Engineer: The target is a CopY family transcriptional regulator from unclassified Acidobacteriota: MLTGLWGARWRRAGDPLDGTLGSLERAVMAVVWEQPEVTVRDVHARLTRSVAYTTVMTTLDRLYKKGLVQRTRIGRAFVYSAAQTREELEAAVAGGVLRGLLTNGSGAALPILSNLVEAVGRQDGAVDLLNELEKIVRDKRERMERERKDPS

The starting nanobody, numbered sequentially along its chain, is: QVQLVESGGGVVQAGGSLRLSCAASGSTSGIYLMAWYRQAPGNVRRLVAAINTIIGKINYEDSVRGRFTISRDNAENTVSLQMNSLKPEDTAIYYCNVRFDDRETDDVSDSWGQGTQVTVSS

Computed backbone of the complex, before any changes:
């Protein structure tokens, strides 16, 4: 496992939540994302690692307090569901890192963006991804123009 | 353990603006919520604005929506409250609050700032 200057650079590409969530929190979220609604018992039964039932309960409670799961009481038990999809959470975490880099180094924003575009260009299907990026930029500019012309 | 230093309070005419700032220090890596509360004399402390720092969700009290803006600087662990179009009823002590995953206690905890007075004169 490799680590880099910004904490996650040398990590394996498959877990962008490392550094934001602890190991058990990530394992519990993986179970929560597999099912529309789960109880503590459901999560405890599906974890591959041997942990106490009460540890799963407190982990779900912490995730609830952190805003990552929602819960509803049904009878005497809570039923949990994810507040966001896995993809939505991963995007939010990545967006926070990018925002920090772009705002703290405003004179360096263009090099950072150029490096991101270069990284996209090195992937299979790069042209399609670059086309989607262009569309995103265009849609954002058009929205900003509409909002300036129609400030309700 | 997280320590908070608030700044930016003061006296301002109605319709004016102020910017509050709160810098968090110490064990800040576990912060998941940053918020501003306020307390007018004789009243309970009430939420004004909050930002969930994991998912980015922002919430405002209805009376300040559109006038106040909460924002965060991740590099300095600073949360700010830009307060525009101030009214006399915004007069209160404003408190910074952060909630964090406290690794030493294996629990969630919060910290409060000392409070900063905001007074809006007519």
């Amino acid at each position: 496992m490799l680590t880099g200057l910004w904490g996650a650079r040398w990590r394996r590409a498959g877990d962008p939540l490392d550094g934001t969530l602890g190991s058990l929190e990530r394992a519990v979220m993986a179970v929560v994302w597999e099912q529309p609604e789960v109880t503590v018992r459901d999560v405890h039964a599906r974890l591959t690692r041997s942990v106490a039932y009460t540890t799963v309960m407190t982990t779900l409670d912490r995730l609830y307090k952190k805003g990552l799961v929602q819960r509803t009481r049904i009878g005497r038990a809570f039923v949990y569901s994810a507040a966001q999809t896995r993809e939505e959470l991963e995007a939010a975490v990545a967006g926070g890192v990018l925002r920090g880099l772009l705002t703290n180094g405003s004179g360096a924003a263009l090099p950072i963006l150029s490096n991101l575009v270069e990284a996209v260009g090195r992937q299979d299907g790069a042209v399609d991804l670059l086309n989607e990026l262009e569309k995103i930029v265009r849609d954002k500019r058009e929205r900003m123009e509409r909002e300036r012309k129609d400030p309700s | 353990q997280v320590q908070l230093v608030e700044s930016g309070g003061g006296v301002v005419q109605a319709g004016g603006s102020l910017r509050l700032s709160c810098a968090a220090s110490g064990s800040t890596s576990g912060i998941y919520l940053m918020a501003w509360y306020r307390q007018a004399p004789g009243n309970v402390r009430r939420l004004v604005a909050a930002i969930n720092t994991i998912i980015g969700k922002i919430n405002y009290e209805d009376s300040v929506r559109g006038r106040f803006t909460i924002s965060r600087d991740n590099a300095e662990n600073t949360v700010s409250l830009q307060m525009n179009s101030l009214k006399p009823e915004d007069t209160a002590i404003y408190y910074c609050n952060v909630r964090f995953d406290d690794r030493e206690t294996d629990d969630v905890s919060d910290s409060w700032g000392q409070g900063t007075q905001v007074t809006v004169s007519s």

Analyst: All structures and outcomes here are computed by a prediction model, and real binding may differ.

Engineer: The first candidate is N52Y/D101N. What do the original residues do, and how does it fare?

Analyst: N52 in CDR2 hydrogen-bonds to the backbone of target K66. D101 in CDR3 forms salt bridges with target R62 and K66, while lying near the like-charged E25. The candidate underperforms the starting design in silico and has no reliable placement on the target. Removing the charge at 101 or adding bulk at 52 could each explain that.

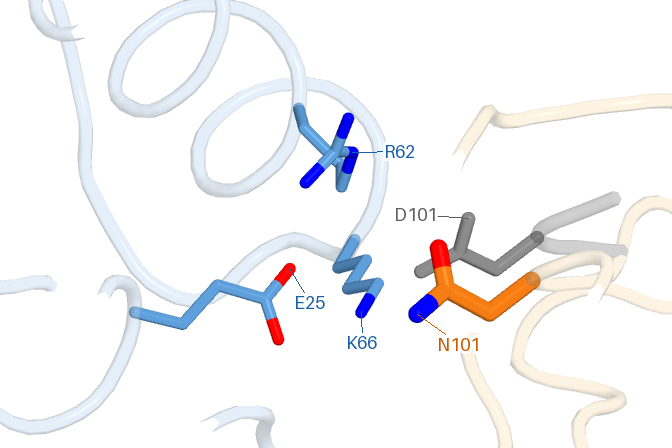
D101N near target E25, R62 and K66, with the old side chain gray, the new one orange and target residues blue. Dashes in these pictures mark polar contacts in a single prediction; the discussion ignores those that don't recur across predictions.

Engineer: What about N52L alone, giving up that hydrogen bond to target K66?

Analyst: It comes out ahead in the prediction and becomes the current lead. L52 only grazes target K65, K66 and G67, so the contacts don't explain the gain well. The hydrogen bond appears dispensable.

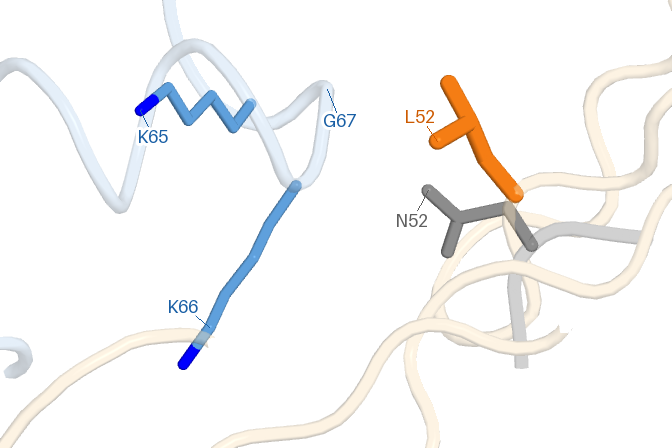
N52L beside target K65, K66 and G67.

Engineer: And L52F, putting a ring where leucine makes those light contacts?

Analyst: That ranks lower than the current lead, so leucine stays. F52 does pack against target K66 and G67, but more contact need not mean a better fit. A rigid ring may be harder to accommodate where the target's helix gives way to a loop.

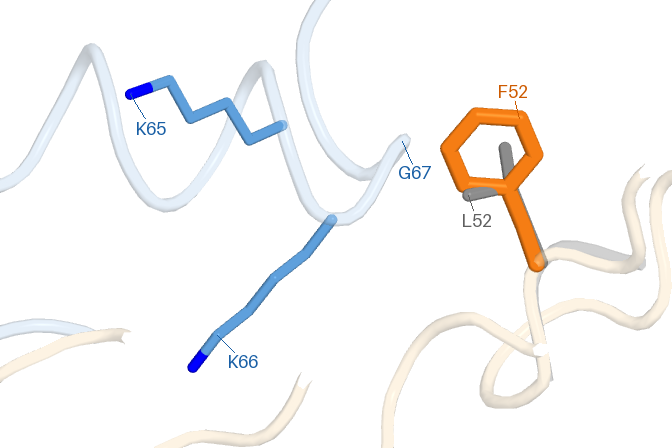
L52F beside target K65, K66 and G67.

Engineer: Next is I54V/D101F/D107R/V108Y. What is being replaced?

Analyst: I54 in CDR2 rests on target T20 and K66. In CDR3, D101 holds its salt bridges, D107 brushes target R62, and V108 packs against that same arginine. The result is a large predicted loss, with no dependable binding arrangement. No single edit can be blamed, though removing acids and adding an arginine probably suits this positively charged patch poorly.

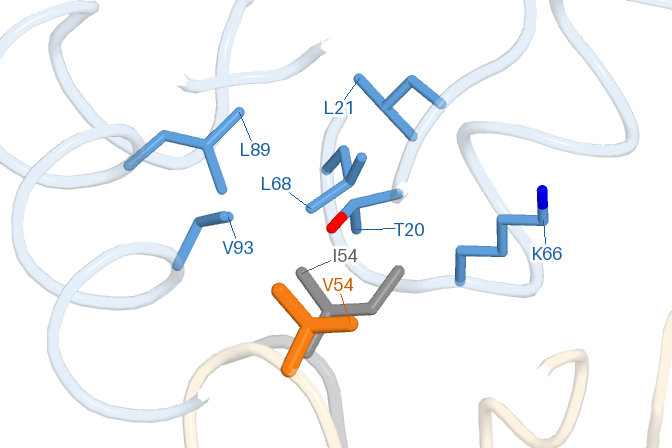
I54V, laid onto the earlier design's pose, with target T20, K66, L68, L89 and V93.

Engineer: How does I54P do, changing only the residue that rests on target T20 and K66?

Analyst: It is predicted to diminish binding sharply, and the model cannot place the nanobody with confidence. Proline shortens the side chain's reach and constrains the backbone, so it may both remove hydrophobic packing and distort CDR2.

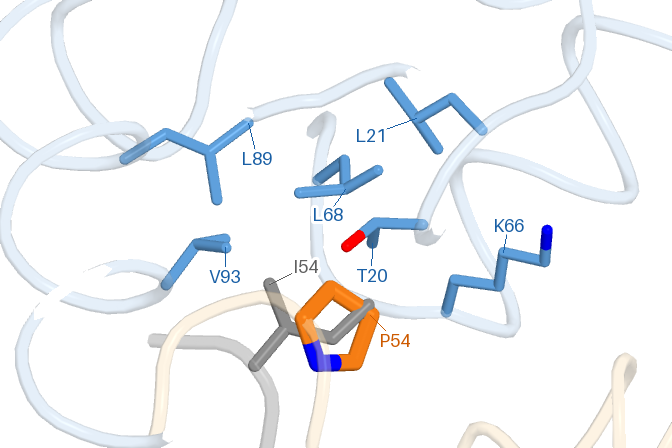
I54P, laid onto the earlier design's pose, with target T20, K66, L68, L89 and V93.

Engineer: Then D106Y/V108L in CDR3, where D106 lightly touches target R62 and V108 packs against it?

Analyst: This candidate outperforms the current lead in silico and replaces it. Y106 lies against target R62 and makes a backbone hydrogen bond with it. L108 reaches both R62 and K65, and the binder's D101 now also packs on target K66. Arginine and lysine have long hydrocarbon stems, which the new side chains plausibly cover better. This comparison can't divide the credit between the edits.

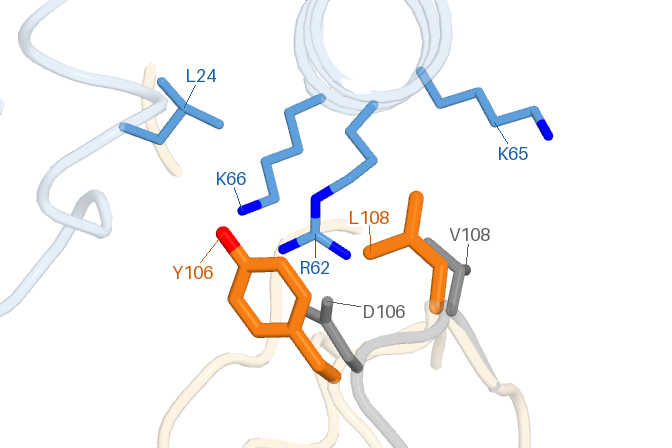
D106Y/V108L with target L24, R62, K65 and K66.

Engineer: What happens with Y32N/L52M/I54P/L108P?

Analyst: Y32 in CDR1 lies against target K65 and K66, and L52 skims the same stretch. I54 packs on target T20, K66 and L68, and L108 on R62 and K65. The candidate ranks far lower, with no trustworthy complex. I54P was already very costly alone, so this says little about the other edits.

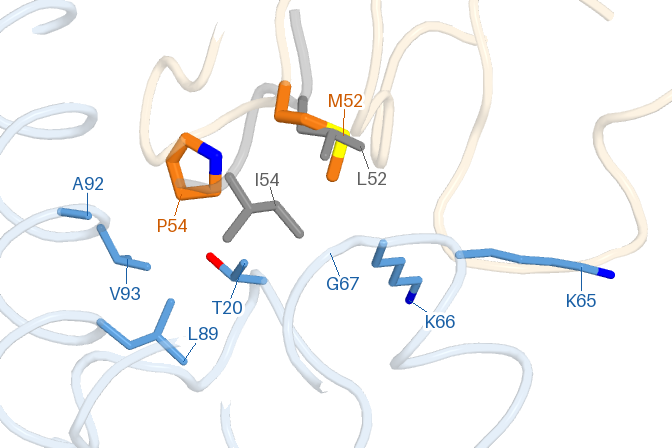
I54P and L52M, laid onto the earlier design's pose, with target T20, K65, K66, G67 and L89.

Engineer: And L52I/D107P? L52 grazes target K65 through G67, and D107 just reaches target R62.

Analyst: It comes out behind in the prediction. I52 packs on target G67, P107 has no lasting contact, and the binder's I54 loses its packing on target K66. Isoleucine's branch near the backbone may shift CDR2, or proline may reshape CDR3.

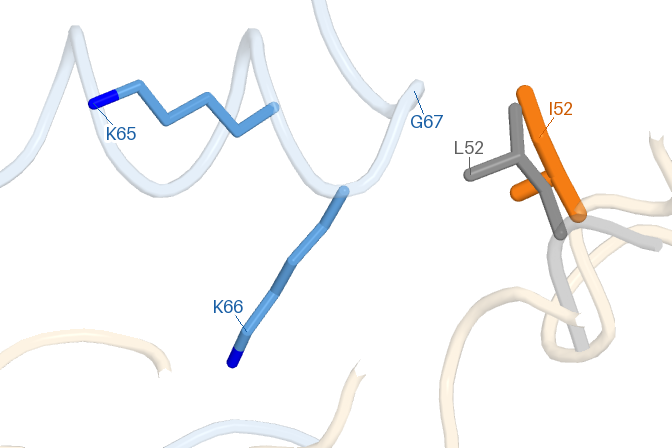
L52I beside target K65, K66 and G67.

Engineer: What about G30R, at a CDR1 position with no steady hold on the target?

Analyst: The prediction is essentially unchanged, and the edit is not kept. The arginine finds no stable partner either, which probably explains why so different a side chain matters so little.

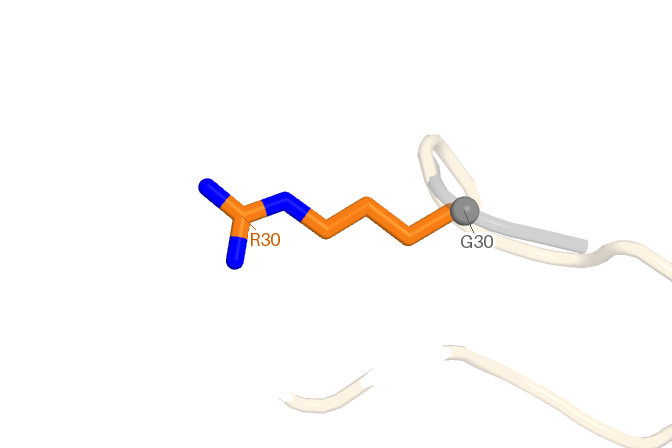
G30R, with no target residue close enough to be drawn.

Engineer: Now Y32D/D101Y. Y32 covers target K65 and K66, while D101 pairs with target R62 and K66.

Analyst: That underperforms badly in silico, leaving no convincing placement. An acid at 32 might seem to suit the lysines, but it gives up the ring that covers their stems, while tyrosine at 101 cannot form salt bridges. Either loss could be responsible.

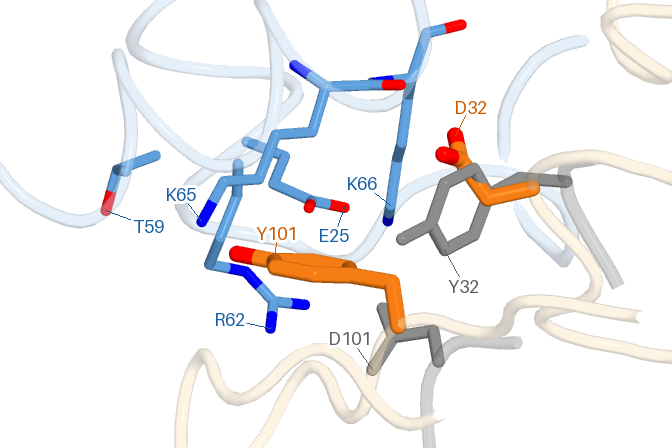
Y32D/D101Y, laid onto the earlier design's pose, with target E25, R62, K65 and K66.

Engineer: How about I54N/L108V? I54 sits on target T20, K66 and L68, and L108 on target R62 and K65.

Analyst: It brings a large predicted loss, and the binding arrangement becomes uncertain. Earlier designs docked with valine at 108, so I54N is the stronger suspect. A polar amide is probably a poor match for the largely hydrophobic spot around target L68.

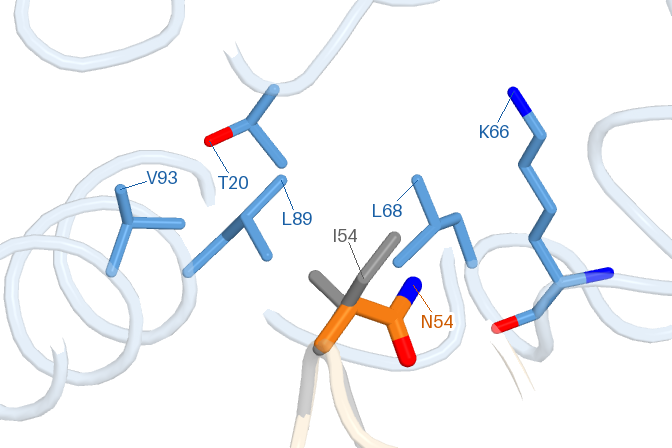
I54N, laid onto the earlier design's pose, with target T20, K66, L68, L89 and V93.

Engineer: And Y106G, removing the ring that lies on target R62?

Analyst: It ranks about level with the current lead, which keeps its tyrosine. G106 preserves the backbone hydrogen bond with target R62, and the binder's L52 gains packing on target G67. The ring seems dispensable here. The earlier gain from D106Y/V108L may therefore owe more to the leucine, the backbone bond or the removal of aspartate.

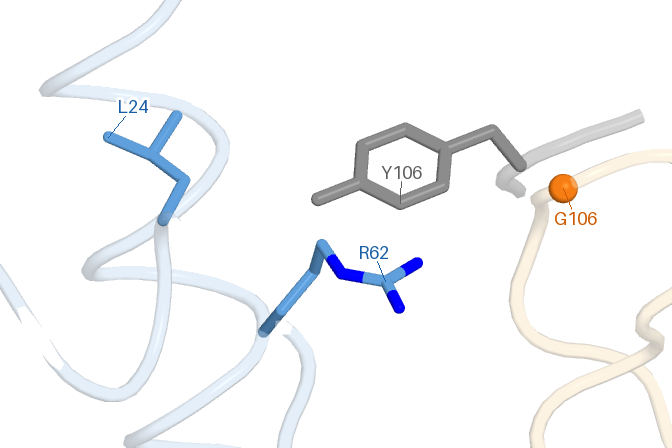
Y106G with target L24 and R62.

Engineer: What does G30R/I55M/R99N/S109A do?

Analyst: I55 in CDR2 packs on target Q84, while the binder's G30 in CDR1, and R99 and S109 in CDR3, have no steady contacts. The combination is predicted to boost binding and becomes the current lead. M55 keeps target Q84 and extends to E88, L89 and A92 on the adjoining helix, and the binder's L52 settles onto target K66. R30 just brushes target G19, while N99 and A109 make no lasting contact. Methionine's flexible reach is the most visible explanation, especially as G30R was neutral alone, but no candidate isolates it. The edits at 99 and 109 could act through loop shape or charge.

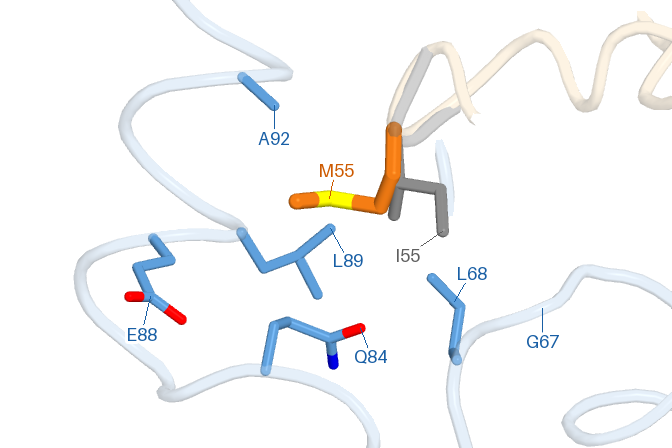
I55M with target L68, Q84, E88, L89 and A92.

Engineer: Next, R30L/Y32H/L52I/Y106R. What do those positions touch now?

Analyst: R30 brushes target G19, Y32 covers K65 and K66, and L52 rests on K66. Y106 now packs on target T58 and R62 and hydrogen-bonds to T59, keeping its backbone bond with R62. The candidate comes out far behind in the prediction, with no credible docking. Arginine at 106 may be repelled by target R62, but the edits at 32 and 52 could also weaken the hold on K66.

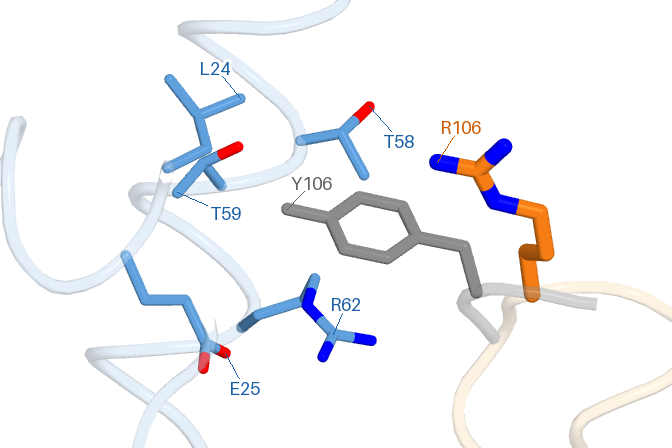
Y106R, laid onto the earlier design's pose, with target E25, T58, T59 and R62.

Engineer: What about L52N/K57R/Y106D/L108V?

Analyst: This restores the starting residues at 52, 106 and 108, which currently cover target K66, the patch around T58 and R62, and K65. It also changes K57 in CDR2, which has no steady contact. It ranks far lower. N52 regains its hydrogen bond to the backbone of target K66, and R57 bonds to the backbone of target G67 and A83 while packing on A83. However, D106 hardly reaches target R62, and V108 keeps R62 but loses K65. The binder's Y32 also loses target K65, and I54 loses K66 and L68. The new hydrogen bonds apparently fail to make up for the lost packing.

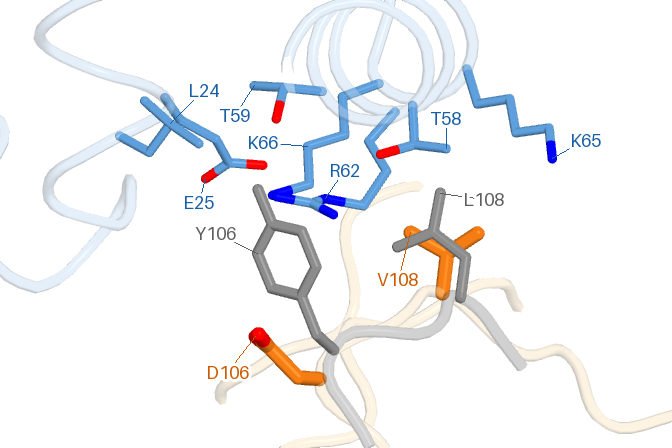
Y106D and L108V with target T58, T59, R62, K65 and K66.

Engineer: And R30Y/I54F/R103L/L108K?

Analyst: R30 and CDR3's R103 both skim target G19. I54 packs on target T20, K66 and L68, and L108 on R62 and K65. The predicted loss is large, and no reliable complex emerges. Phenylalanine may crowd the site at 54, and lysine at 108 would bring positive charge to an already positive patch, though the effects can't be separated.

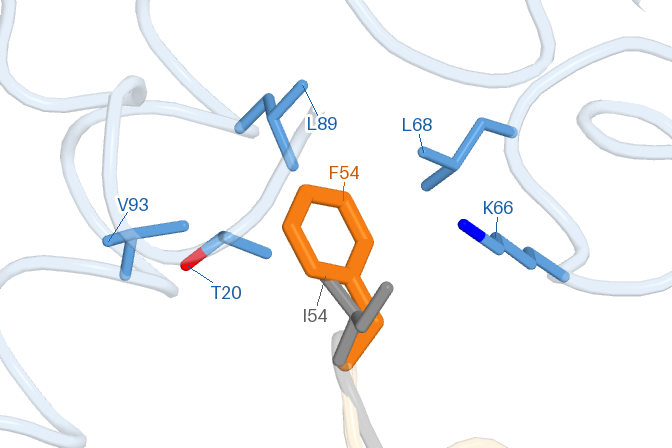
I54F, laid onto the earlier design's pose, with target T20, K66, L68, L89 and V93.

Engineer: Which design is best overall?

Analyst: The one carrying G30R/N52L/I55M/R99N/D106Y/V108L/S109A. It far outperforms the starting design in silico, with moderate confidence in its predicted interface. Its sequence is: QVQLVESGGGVVQAGGSLRLSCAASGSTSRIYLMAWYRQAPGNVRRLVAAILTIMGKINYEDSVRGRFTISRDNAENTVSLQMNSLKPEDTAIYYCNVNFDDRETYDLADSWGQGTQVTVSS

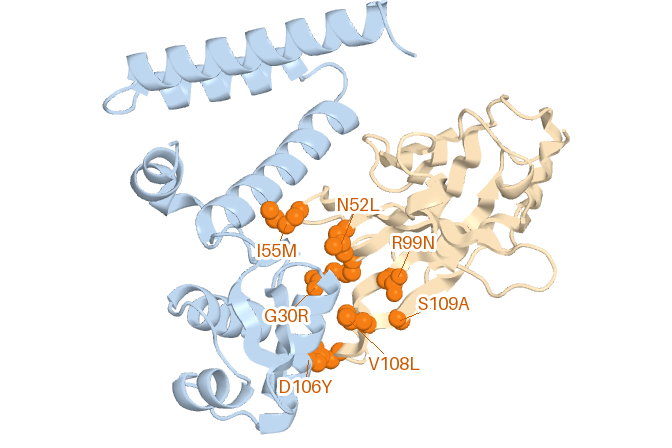
The whole final complex, with the target pale blue, the binder pale orange and side chains that differ from the start as orange spheres.

Engineer: So what does this target want from a binder?

Analyst: The predictions favor covering target R62, K65 and K66 with nonpolar surface while meeting their charge with an acid. On the binder, that means tyrosine at 32, leucine at 52 and 108, and aspartate at 101. Every candidate that replaced Y32 or D101 ranked lower, though always with other edits present. At 106, tyrosine and glycine both keep the backbone bond with target R62 and ranked about equally when compared.

In CDR2, the predictions favor isoleucine at 54, against target T20, K66 and L68, and probably methionine at 55, reaching target L89 and A92. The framework also touches the target, with N74 on target T103 and E76 forming a salt bridge with target R99, but no edit tests those positions.

The clearest predicted losses to avoid are proline at 54 and phenylalanine at 52. With less certainty, the predictions also argue against other replacements for I54, positive charges facing target R62, and giving up packing to gain hydrogen bonds.